The starting design is an antibody Fv that sits against a DUF5776 domain-containing protein from an unclassified Bacillus.

Target: MPGSWINPQNNTSAKTPSTFLIRVKATELWYYNNSDWNAREGTAKKGDVFTVVDTLTVNGSKMYELKSGAYITANPKYVEIV

Starting design: VH: EVKLVESGGGLVAPGGSLKLSCAASGFTISNYFISWVRQTPEKRLEWVAYIRSKESTKYYPDTVKGRFTISRDNAKNTLYLQMSSLKSEDTAIYYCIRASISKQYWGQGTTLTVSS VL: DVLMTQTPLSLPVSLGDQASISCRSSQTLLYSTSALYLEWYLQKPGQSPKLLIYRVSNRASGVPDRFSGSGSGTDFTLKISRVEAEDLGVYYCFQSLLDSNTFGGGTKLEIK

Folding the sequences together gives this model.
């Protein structure tokens, strides 16, 4: 899905790109279809890499918003910045 | 039931403007990434806009940058694509899409024709 | 921007044949074997495109196992082991890694 970091001139709320990559450490790890720990979509596998576009706090725990329109835990026990 | 319905297409002269709508039901539009993708008469698919969930950050390819604006009205649960300075190359079926890693919901499309 | 080149543009087949469609990117999509952002879509006449394969090789829900995706780096392949009438239409590859979101030009799978 959309992942281009085009910063158009008329985007007055655009953030400076602070994107980074993460790799899944866990054997299997849920990803979610919105910023809700109950909104499971499917699982990622160890070694999977995702582009992070934002970090959110959801019910007291950090969640990465992914370029692909999905969400995953930011817990460094399960993912690592690469 | 997740559903997306595009509307607002029509015939417009070159240089004209048109606003497309995408009415969403079965989900809260502000919680998801929503995109516009168009299909030309030659059957080429082109991404033309997306808006991130909750944030109003918007993204466009160079082909439409400065001419197209994506927006949403959360109270109406509706996504918009405002198009201006239209060219014949903008003639296409425009689809509204909710997509993530493994799931996608496409509308049926609305047709824009740019012709004199 | 990352260009996606599909070949062939048209692929005439008989029902029951194996079909193979190629997609090549202008720069590498590889970060690991399971982390590529490469998708395949089928558009049947009169319908919107539908996701077949995500992340190179994962079948979307409801997609028969006669469809398989493979590849790495810049070269990706969609195979259909035994073509059925419902498989006819236009196939598109799509990438969304890096700063680009681009579709291939399409491959029309049609009866000889």

Binder residues carry H: or L: for the heavy or light chain, target residues have no prefix, and numbering is sequential along each chain. CDR-H3 hydrogen-bonds to Glu41 and rests against Tyr31, Phe50 and Ala70. CDR-H1 lies by Asn33 and Asn34, while H:Arg52 forms salt bridges with Asp54 and Glu65. The light chain reaches Leu21, Asp48, Val49 and Lys67. Every structure and outcome here is a computational prediction, not a measurement. Each mutant is built on the best design so far, called the reference.

The first mutant is H:Ser56Asn/L:Tyr31Phe. The serine has no stable contact, and the tyrosine lies against Leu21, Val49 and Val82. Predicted binding is essentially unaffected, so the reference stays. Phenylalanine keeps Leu21 and Val82, suggesting that the ring matters more than the hydroxyl.

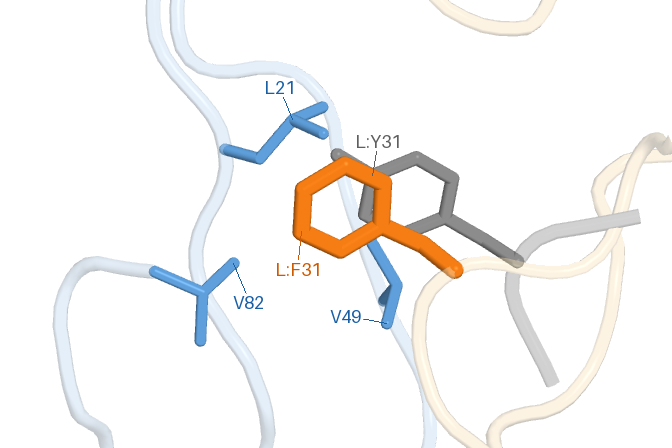
L:Tyr31Phe beside Leu21, Val49 and Val82, with the old side chain gray, the new one orange and target residues blue. Dashes in these pictures mark polar contacts in a single prediction; the discussion ignores those that don't recur across predictions.

H:Ser35Leu/L:Ser34Pro replaces a heavy-chain serine with no lasting contact and a light-chain one that grazes Gly47 and Asp48. Its modelled binding parallels the reference, and it is set aside. Neither new residue engages the target. The pose shifts, trading hydrogen bonds to Glu65 and Ser35 for packing on Ser68 and Thr51.

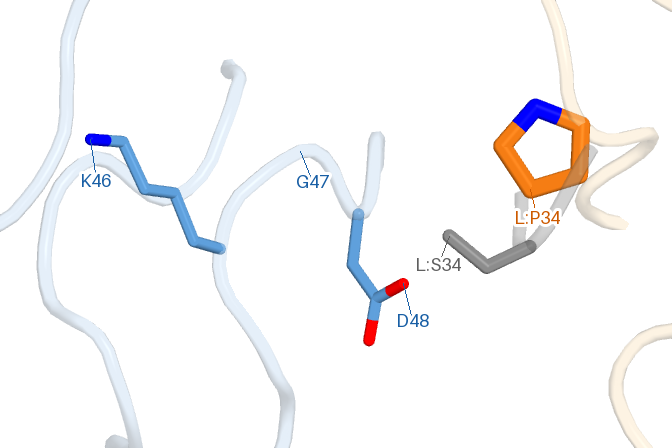
L:Ser34Pro with Lys46, Gly47 and Asp48.

In H:Phe33Leu/L:Leu97Tyr, the original phenylalanine covers Glu65, Lys67 and Gly69, and the original leucine brushes Lys67. If tested, this mutant should come out ahead, and it becomes the reference. H:Leu33 keeps only Gly69, and L:Tyr97 still just brushes Lys67. H:Ser102 gains packing on Tyr31, while H:Ser53 loses its bond to Glu65. These contacts don't clearly explain the gain.

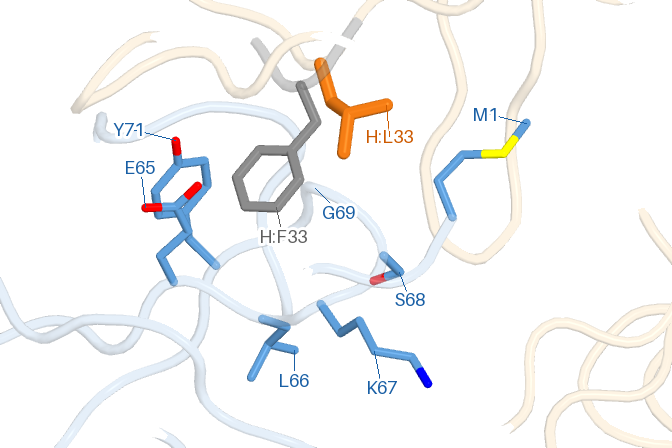
H:Phe33Leu among target residues including Glu65, Lys67 and Gly69.

H:Tyr50Asn/H:Ser100Pro changes a tyrosine without a regular target contact and a serine that hydrogen-bonds to Glu41. The pair is predicted to reduce affinity sharply and is dropped. No reliable pose emerges. Proline cannot donate the serine's hydrogen bond and may distort the loop, though losing the tyrosine could also matter.

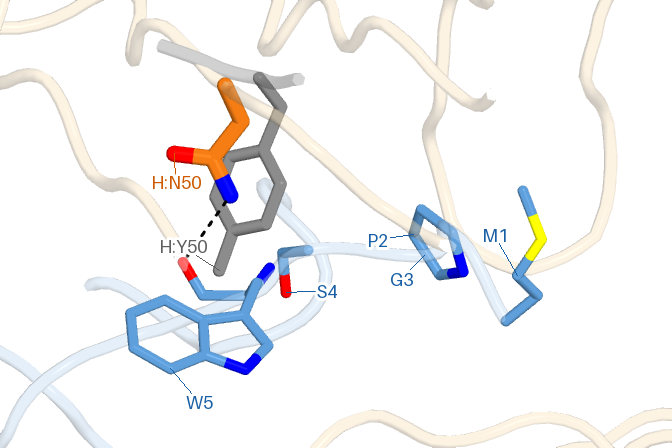
H:Tyr50Asn with the target's N-terminus, Met1 to Trp5.

Next is H:Tyr32Phe/H:Ser100Thr/H:Ile101Leu/L:Ser32Glu. The tyrosine touches Asn33 and hydrogen-bonds to Asn34, H:Ser100 bonds to Glu41, the isoleucine meets Tyr31, Phe50 and Ala70, and L:Ser32 skims Arg23. Per the model, the set probably boosts affinity, and all four mutations carry forward.

H:Thr100 keeps the Glu41 bond and adds packing on Asn33 and Gly69, plausibly thanks to its extra methyl. H:Leu101 trades Ala70 for Ser68, H:Phe32 holds only Asn33, and L:Glu32 finds no steady partner. In the shifted pose, H:Arg52 leaves Asp54 and bonds to the backbone of Leu66 and Lys67. No single mutation can take the credit.

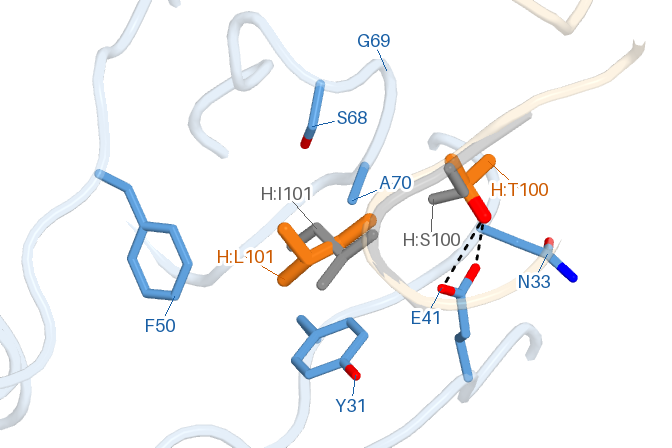
H:Ile101Leu and H:Ser100Thr with nearby Tyr31, Asn33, Glu41, Phe50 and Gly69.

L:Ala35Asn/L:Leu98Tyr swaps an alanine resting on Val49 and Phe50 and a leucine whose backbone bonds to Lys67. Computed binding improves, making this the new reference. L:Asn35 loses those contacts, and L:Tyr98 keeps the backbone bond. As the pose moves, L:Tyr97 adds its own backbone bond to Lys67 and H:Lys54 loses one to Ser35. The benefit may come from better seating of CDR-L3.

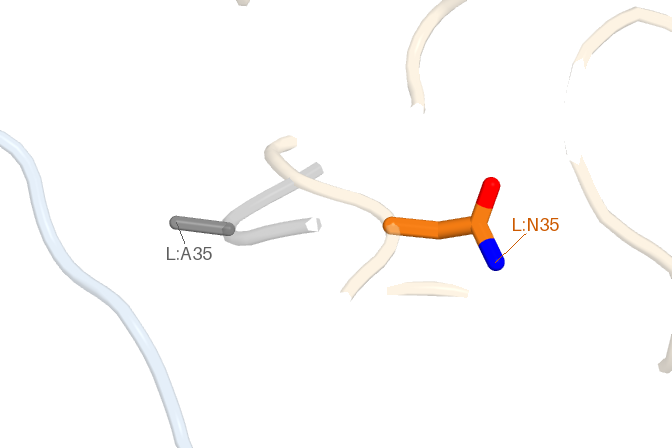
L:Ala35Asn, with the old binder laid onto the new pose and no target residue close enough to draw.

H:Arg52Phe/H:Leu101Val/L:Leu36Glu/L:Tyr98Asn alters the arginine paired with Glu65, the leucine against Tyr31 and Phe50, an unengaged light-chain leucine and the tyrosine bonded to Lys67. Its predicted binding falls far short of the reference, which stands. The model finds no convincing pose. Losing a salt bridge while shrinking a hydrophobic contact is a plausible cause.

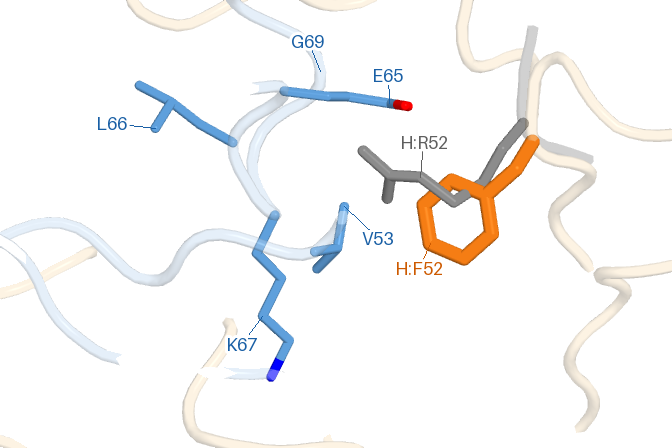
H:Arg52Phe laid onto the earlier design's pose, near Val53, Glu65, Leu66 and Lys67.

In H:Leu101Ser/L:Tyr31Asn/L:Arg55Tyr/L:Tyr98Asp, the outgoing residues respectively pack against Tyr31 and Phe50, graze Leu21, pair with Asp48 and bond to Lys67. This mutant is expected to land far behind and is discarded. Its pose is too uncertain to read, but serine is probably too small and polar for the aromatic patch, and tyrosine cannot replace a salt bridge.

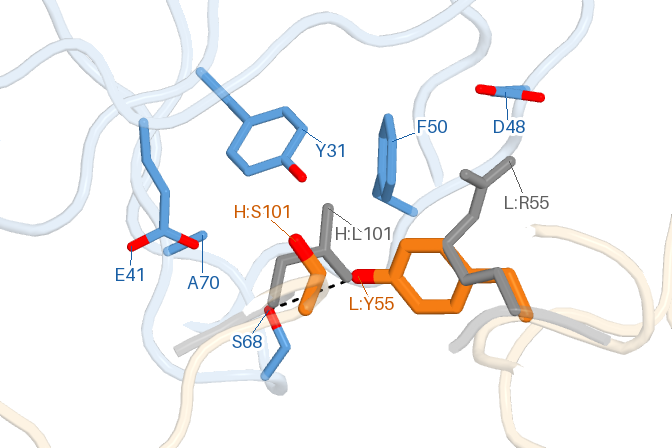
H:Leu101Ser and L:Arg55Tyr with target residues including Tyr31, Asp48 and Phe50.

H:Thr100Ser/H:Leu101Ile restores two starting residues. The threonine contacts Asn33, Glu41 and Gly69, and the leucine contacts Tyr31, Phe50 and Ser68. The reversion is predicted to reduce affinity and is not kept. Isoleucine still reaches both rings, but serine retains only the Glu41 bond. The missing threonine packing may be the cost, despite a new salt bridge from H:Lys54 to Asp54.

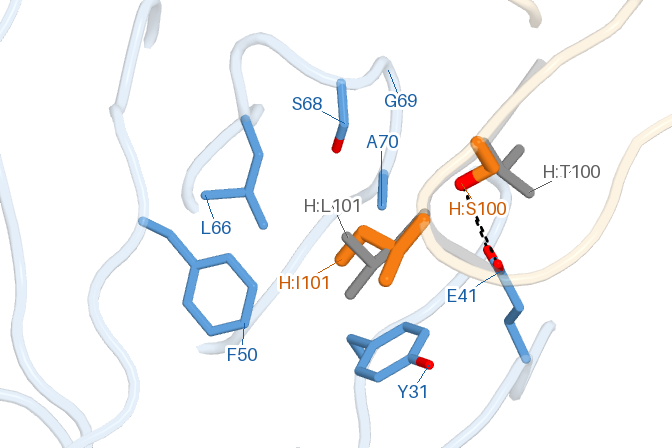
H:Leu101Ile and H:Thr100Ser near Tyr31, Glu41, Phe50, Gly69 and Ala70.

H:Arg52Tyr/L:Tyr97Lys replaces the arginine that holds Glu65, Leu66 and Lys67, plus a tyrosine whose backbone bonds to Lys67. The model says this probably lowers affinity greatly, so the reference remains. In a shifted pose, H:Tyr52 packs on Val53, Glu65 and Lys67 and keeps one hydrogen bond, but has no charge to offer Glu65. L:Lys97 loses the backbone bond and puts a positive charge near Lys67, which may also hurt.

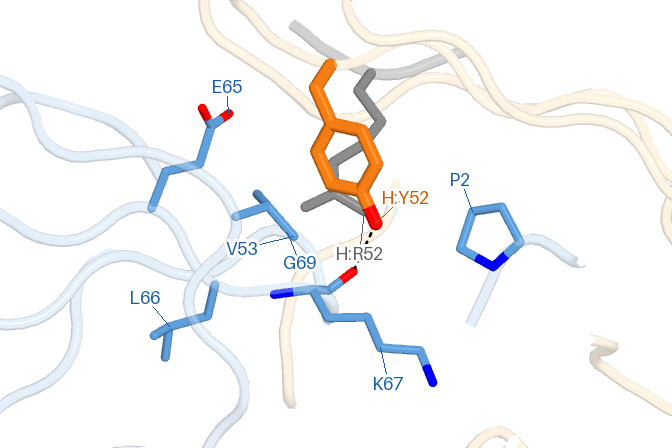
H:Arg52Tyr with neighbors including Val53, Glu65, Leu66 and Lys67.

Then comes H:Asn31Lys/H:Ser53Gln/H:Leu101Ile/L:Leu36Thr. The asparagine skims Asn34 and Tyr71, the serine bonds to Tyr71, H:Leu101 sits on the aromatic patch, and L:Leu36 is unengaged. Modelled binding is about unchanged, and nothing carries forward. The pose shifts, H:Gln53 adds contacts with Glu65 and Gly69, and L:Thr36 reaches Val49, while H:Thr100 loses Gly69. H:Ile101 appears tolerable here, although those gains could mask a cost.

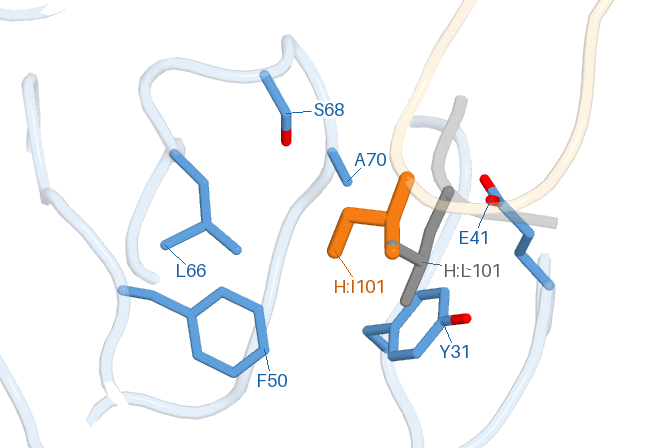
H:Leu101Ile near Tyr31, Glu41, Phe50 and Ala70.

H:Arg52Gln/H:Lys54Ser/L:Tyr37Asp/L:Tyr54Leu changes the partner of Glu65, a lysine grazing Ser35, a tyrosine against Thr51 and Lys67, and a framework tyrosine bonded to Tyr31. In the prediction it badly underperforms the reference and is dropped. The pose moves, with H:Gln52 settling on Val53 and Asp54, and H:Ser54 bonding to Asp54. Both tyrosines' contacts vanish. The lost salt bridge is again a suspect, though hardly the only one.

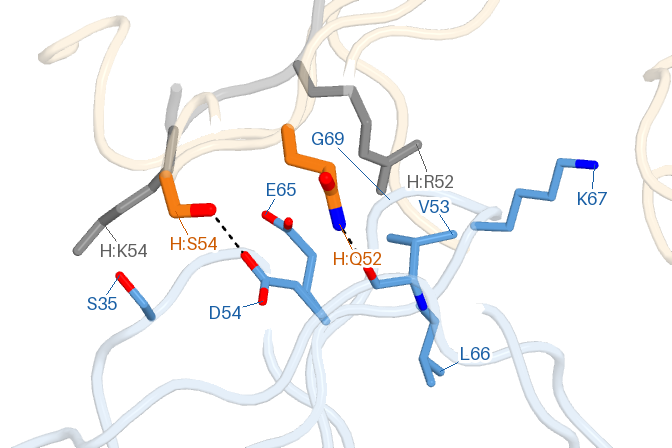
H:Arg52Gln and H:Lys54Ser with target residues including Ser35, Val53, Asp54 and Glu65.

In H:Phe32Tyr/H:Ser102Met/L:Tyr54Phe/L:Asn58Leu, the old phenylalanine lies on Asn33 and Asn34, the serine bonds to Tyr31 and Glu41, the tyrosine bonds to Tyr31, and the asparagine brushes Lys45. It should come out far behind by the model's estimate, leaving the reference in place. No dependable pose is found. Removing both hydroxyls that bond to Tyr31 may undo a polar anchor.

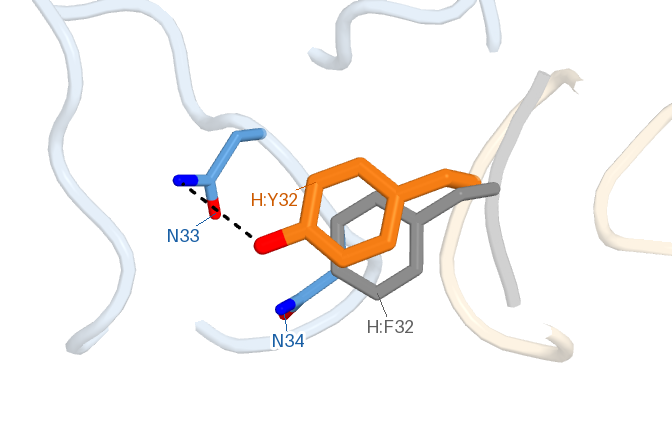
H:Phe32Tyr beside Asn33 and Asn34.

H:Phe32Leu/L:Ser96Tyr replaces the ring on Asn33 and Asn34 and a serine whose backbone bonds to Lys67. It is predicted to weaken binding and is set aside. L:Tyr96 keeps that bond and adds packing on Lys67 and Ser68, but H:Leu32 reaches only Asn34, and H:Thr100 loses Gly69. A flat ring may span the two asparagines better.

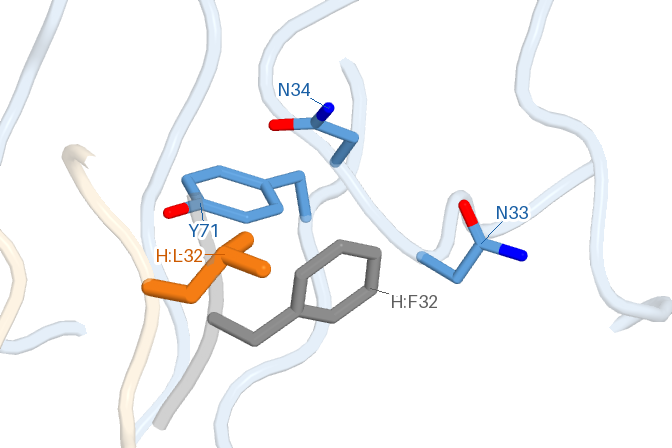
H:Phe32Leu with Asn33, Asn34 and Tyr71.

H:Phe32Tyr/H:Arg52Thr/H:Ser102Asn/L:Glu32Tyr alters the residues holding the asparagine pair, Glu65, and Tyr31 with Glu41, along with a glutamate lacking a steady partner. Per the model, affinity probably drops steeply, and the reference stands. In a new pose, H:Tyr32 bonds to Asn34 and L:Tyr32 reaches Val82. However, H:Thr52 merely packs on Val53 and Asp54, and H:Asn102 keeps Glu41 but loses Tyr31. Those two losses likely outweigh the additions.

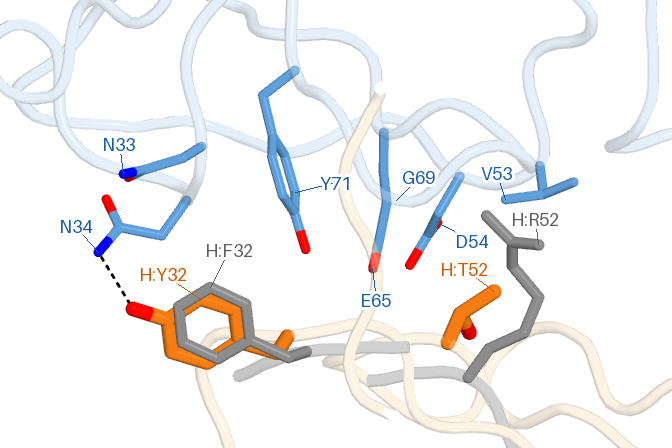
H:Arg52Thr and H:Phe32Tyr with target residues including Asn33, Asn34, Val53, Asp54 and Glu65.

In H:Asn31Lys/H:Ser53Asn/H:Glu55Arg/L:Tyr37Asp, the original asparagine grazes Asn34 and Tyr71, the serine bonds to Tyr71, the glutamate has no stable contact, and the tyrosine touches Thr51 and Lys67. Predicted binding improves, and all four mutations enter the reference.

H:Arg55 forms a salt bridge with Asp54, which faced a like charge from this position in the starting design. That reversal is the likeliest reason, though it is not isolated. H:Lys31 and H:Asn53 preserve their predecessors' contacts, and L:Asp37 disengages. The pose shifts, bonding L:Ser34 to Val49 while breaking the links from L:Arg55 to Asp48 and L:Tyr97 to Lys67.

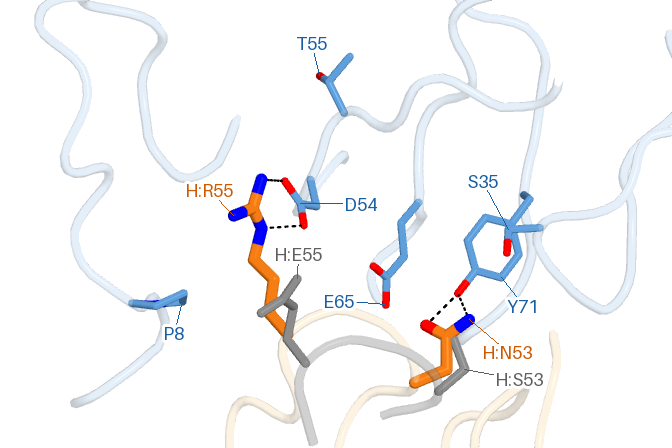
H:Glu55Arg and H:Ser53Asn with nearby Asp54, Glu65 and Tyr71.

H:Phe32Leu/L:Leu36Ile changes the ring against Asn33 and Asn34 and a leucine that skims Val49. Its computed binding trails the reference, and it is not kept. H:Leu32 again loses Asn33, and H:Thr100 again loses Gly69. The shifted pose adds some backbone bonds but breaks the Asp54 salt bridge. Two similar results point toward the leucine at H:32 as the cause.

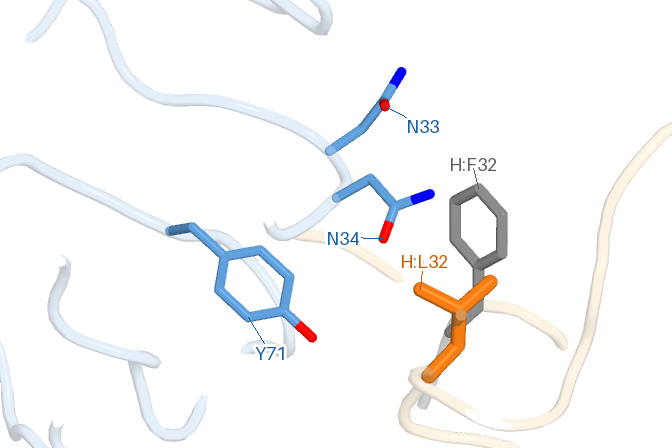
H:Phe32Leu near Asn33, Asn34 and Tyr71.

The best design overall is the reference established by H:Asn31Lys/H:Ser53Asn/H:Glu55Arg/L:Tyr37Asp. It is predicted to bind far better than the start, with a confidently modelled interface.

Final design: VH: EVKLVESGGGLVAPGGSLKLSCAASGFTISKFLISWVRQTPEKRLEWVAYIRNKRSTKYYPDTVKGRFTISRDNAKNTLYLQMSSLKSEDTAIYYCIRATLSKQYWGQGTTLTVSS VL: DVLMTQTPLSLPVSLGDQASISCRSSQTLLYETSNLDLEWYLQKPGQSPKLLIYRVSNRASGVPDRFSGSGSGTDFTLKISRVEAEDLGVYYCFQSYYDSNTFGGGTKLEIK

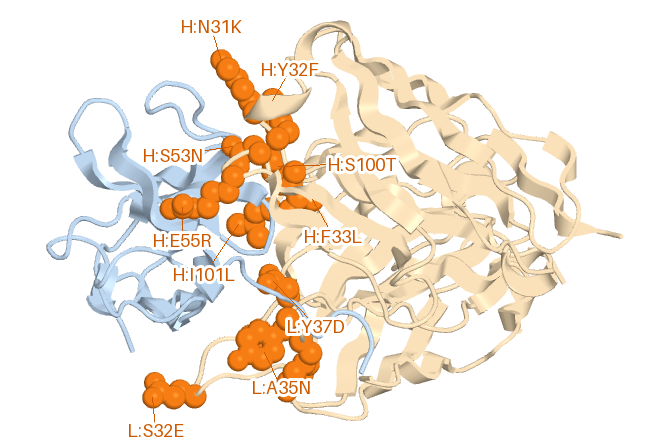
The whole final complex, with the target pale blue, the binder pale orange and side chains that differ from the start as orange spheres.

For this target, the predictions favor positive charge on CDR-H2, with H:Arg52 facing Glu65 and H:Arg55 facing Asp54. Every mutant lacking H:Arg52 fares far worse, though each carries other mutations too. In CDR-H3, they favor threonine at H:100 to bond with Glu41 while packing, leucine or perhaps isoleucine at H:101 against Tyr31 and Phe50, and a small serine at H:102 bonding to Tyr31 and Glu41. Phenylalanine suits H:32, across Asn33 and Asn34.

On the light chain, the favored design keeps a ring at L:31 against Leu21 and Val82, a tyrosine hydroxyl at L:54 for Tyr31, and CDR-L3 backbone bonds to Lys67. It also pairs L:Glu32 with Arg23. The predictions argue against neutral residues at H:52, leucine at H:32, proline at H:100, and smaller side chains at H:101 or larger ones at H:102, although these were only tried alongside other changes. Extra contacts around the edge do not appear to make up for losing these central ones.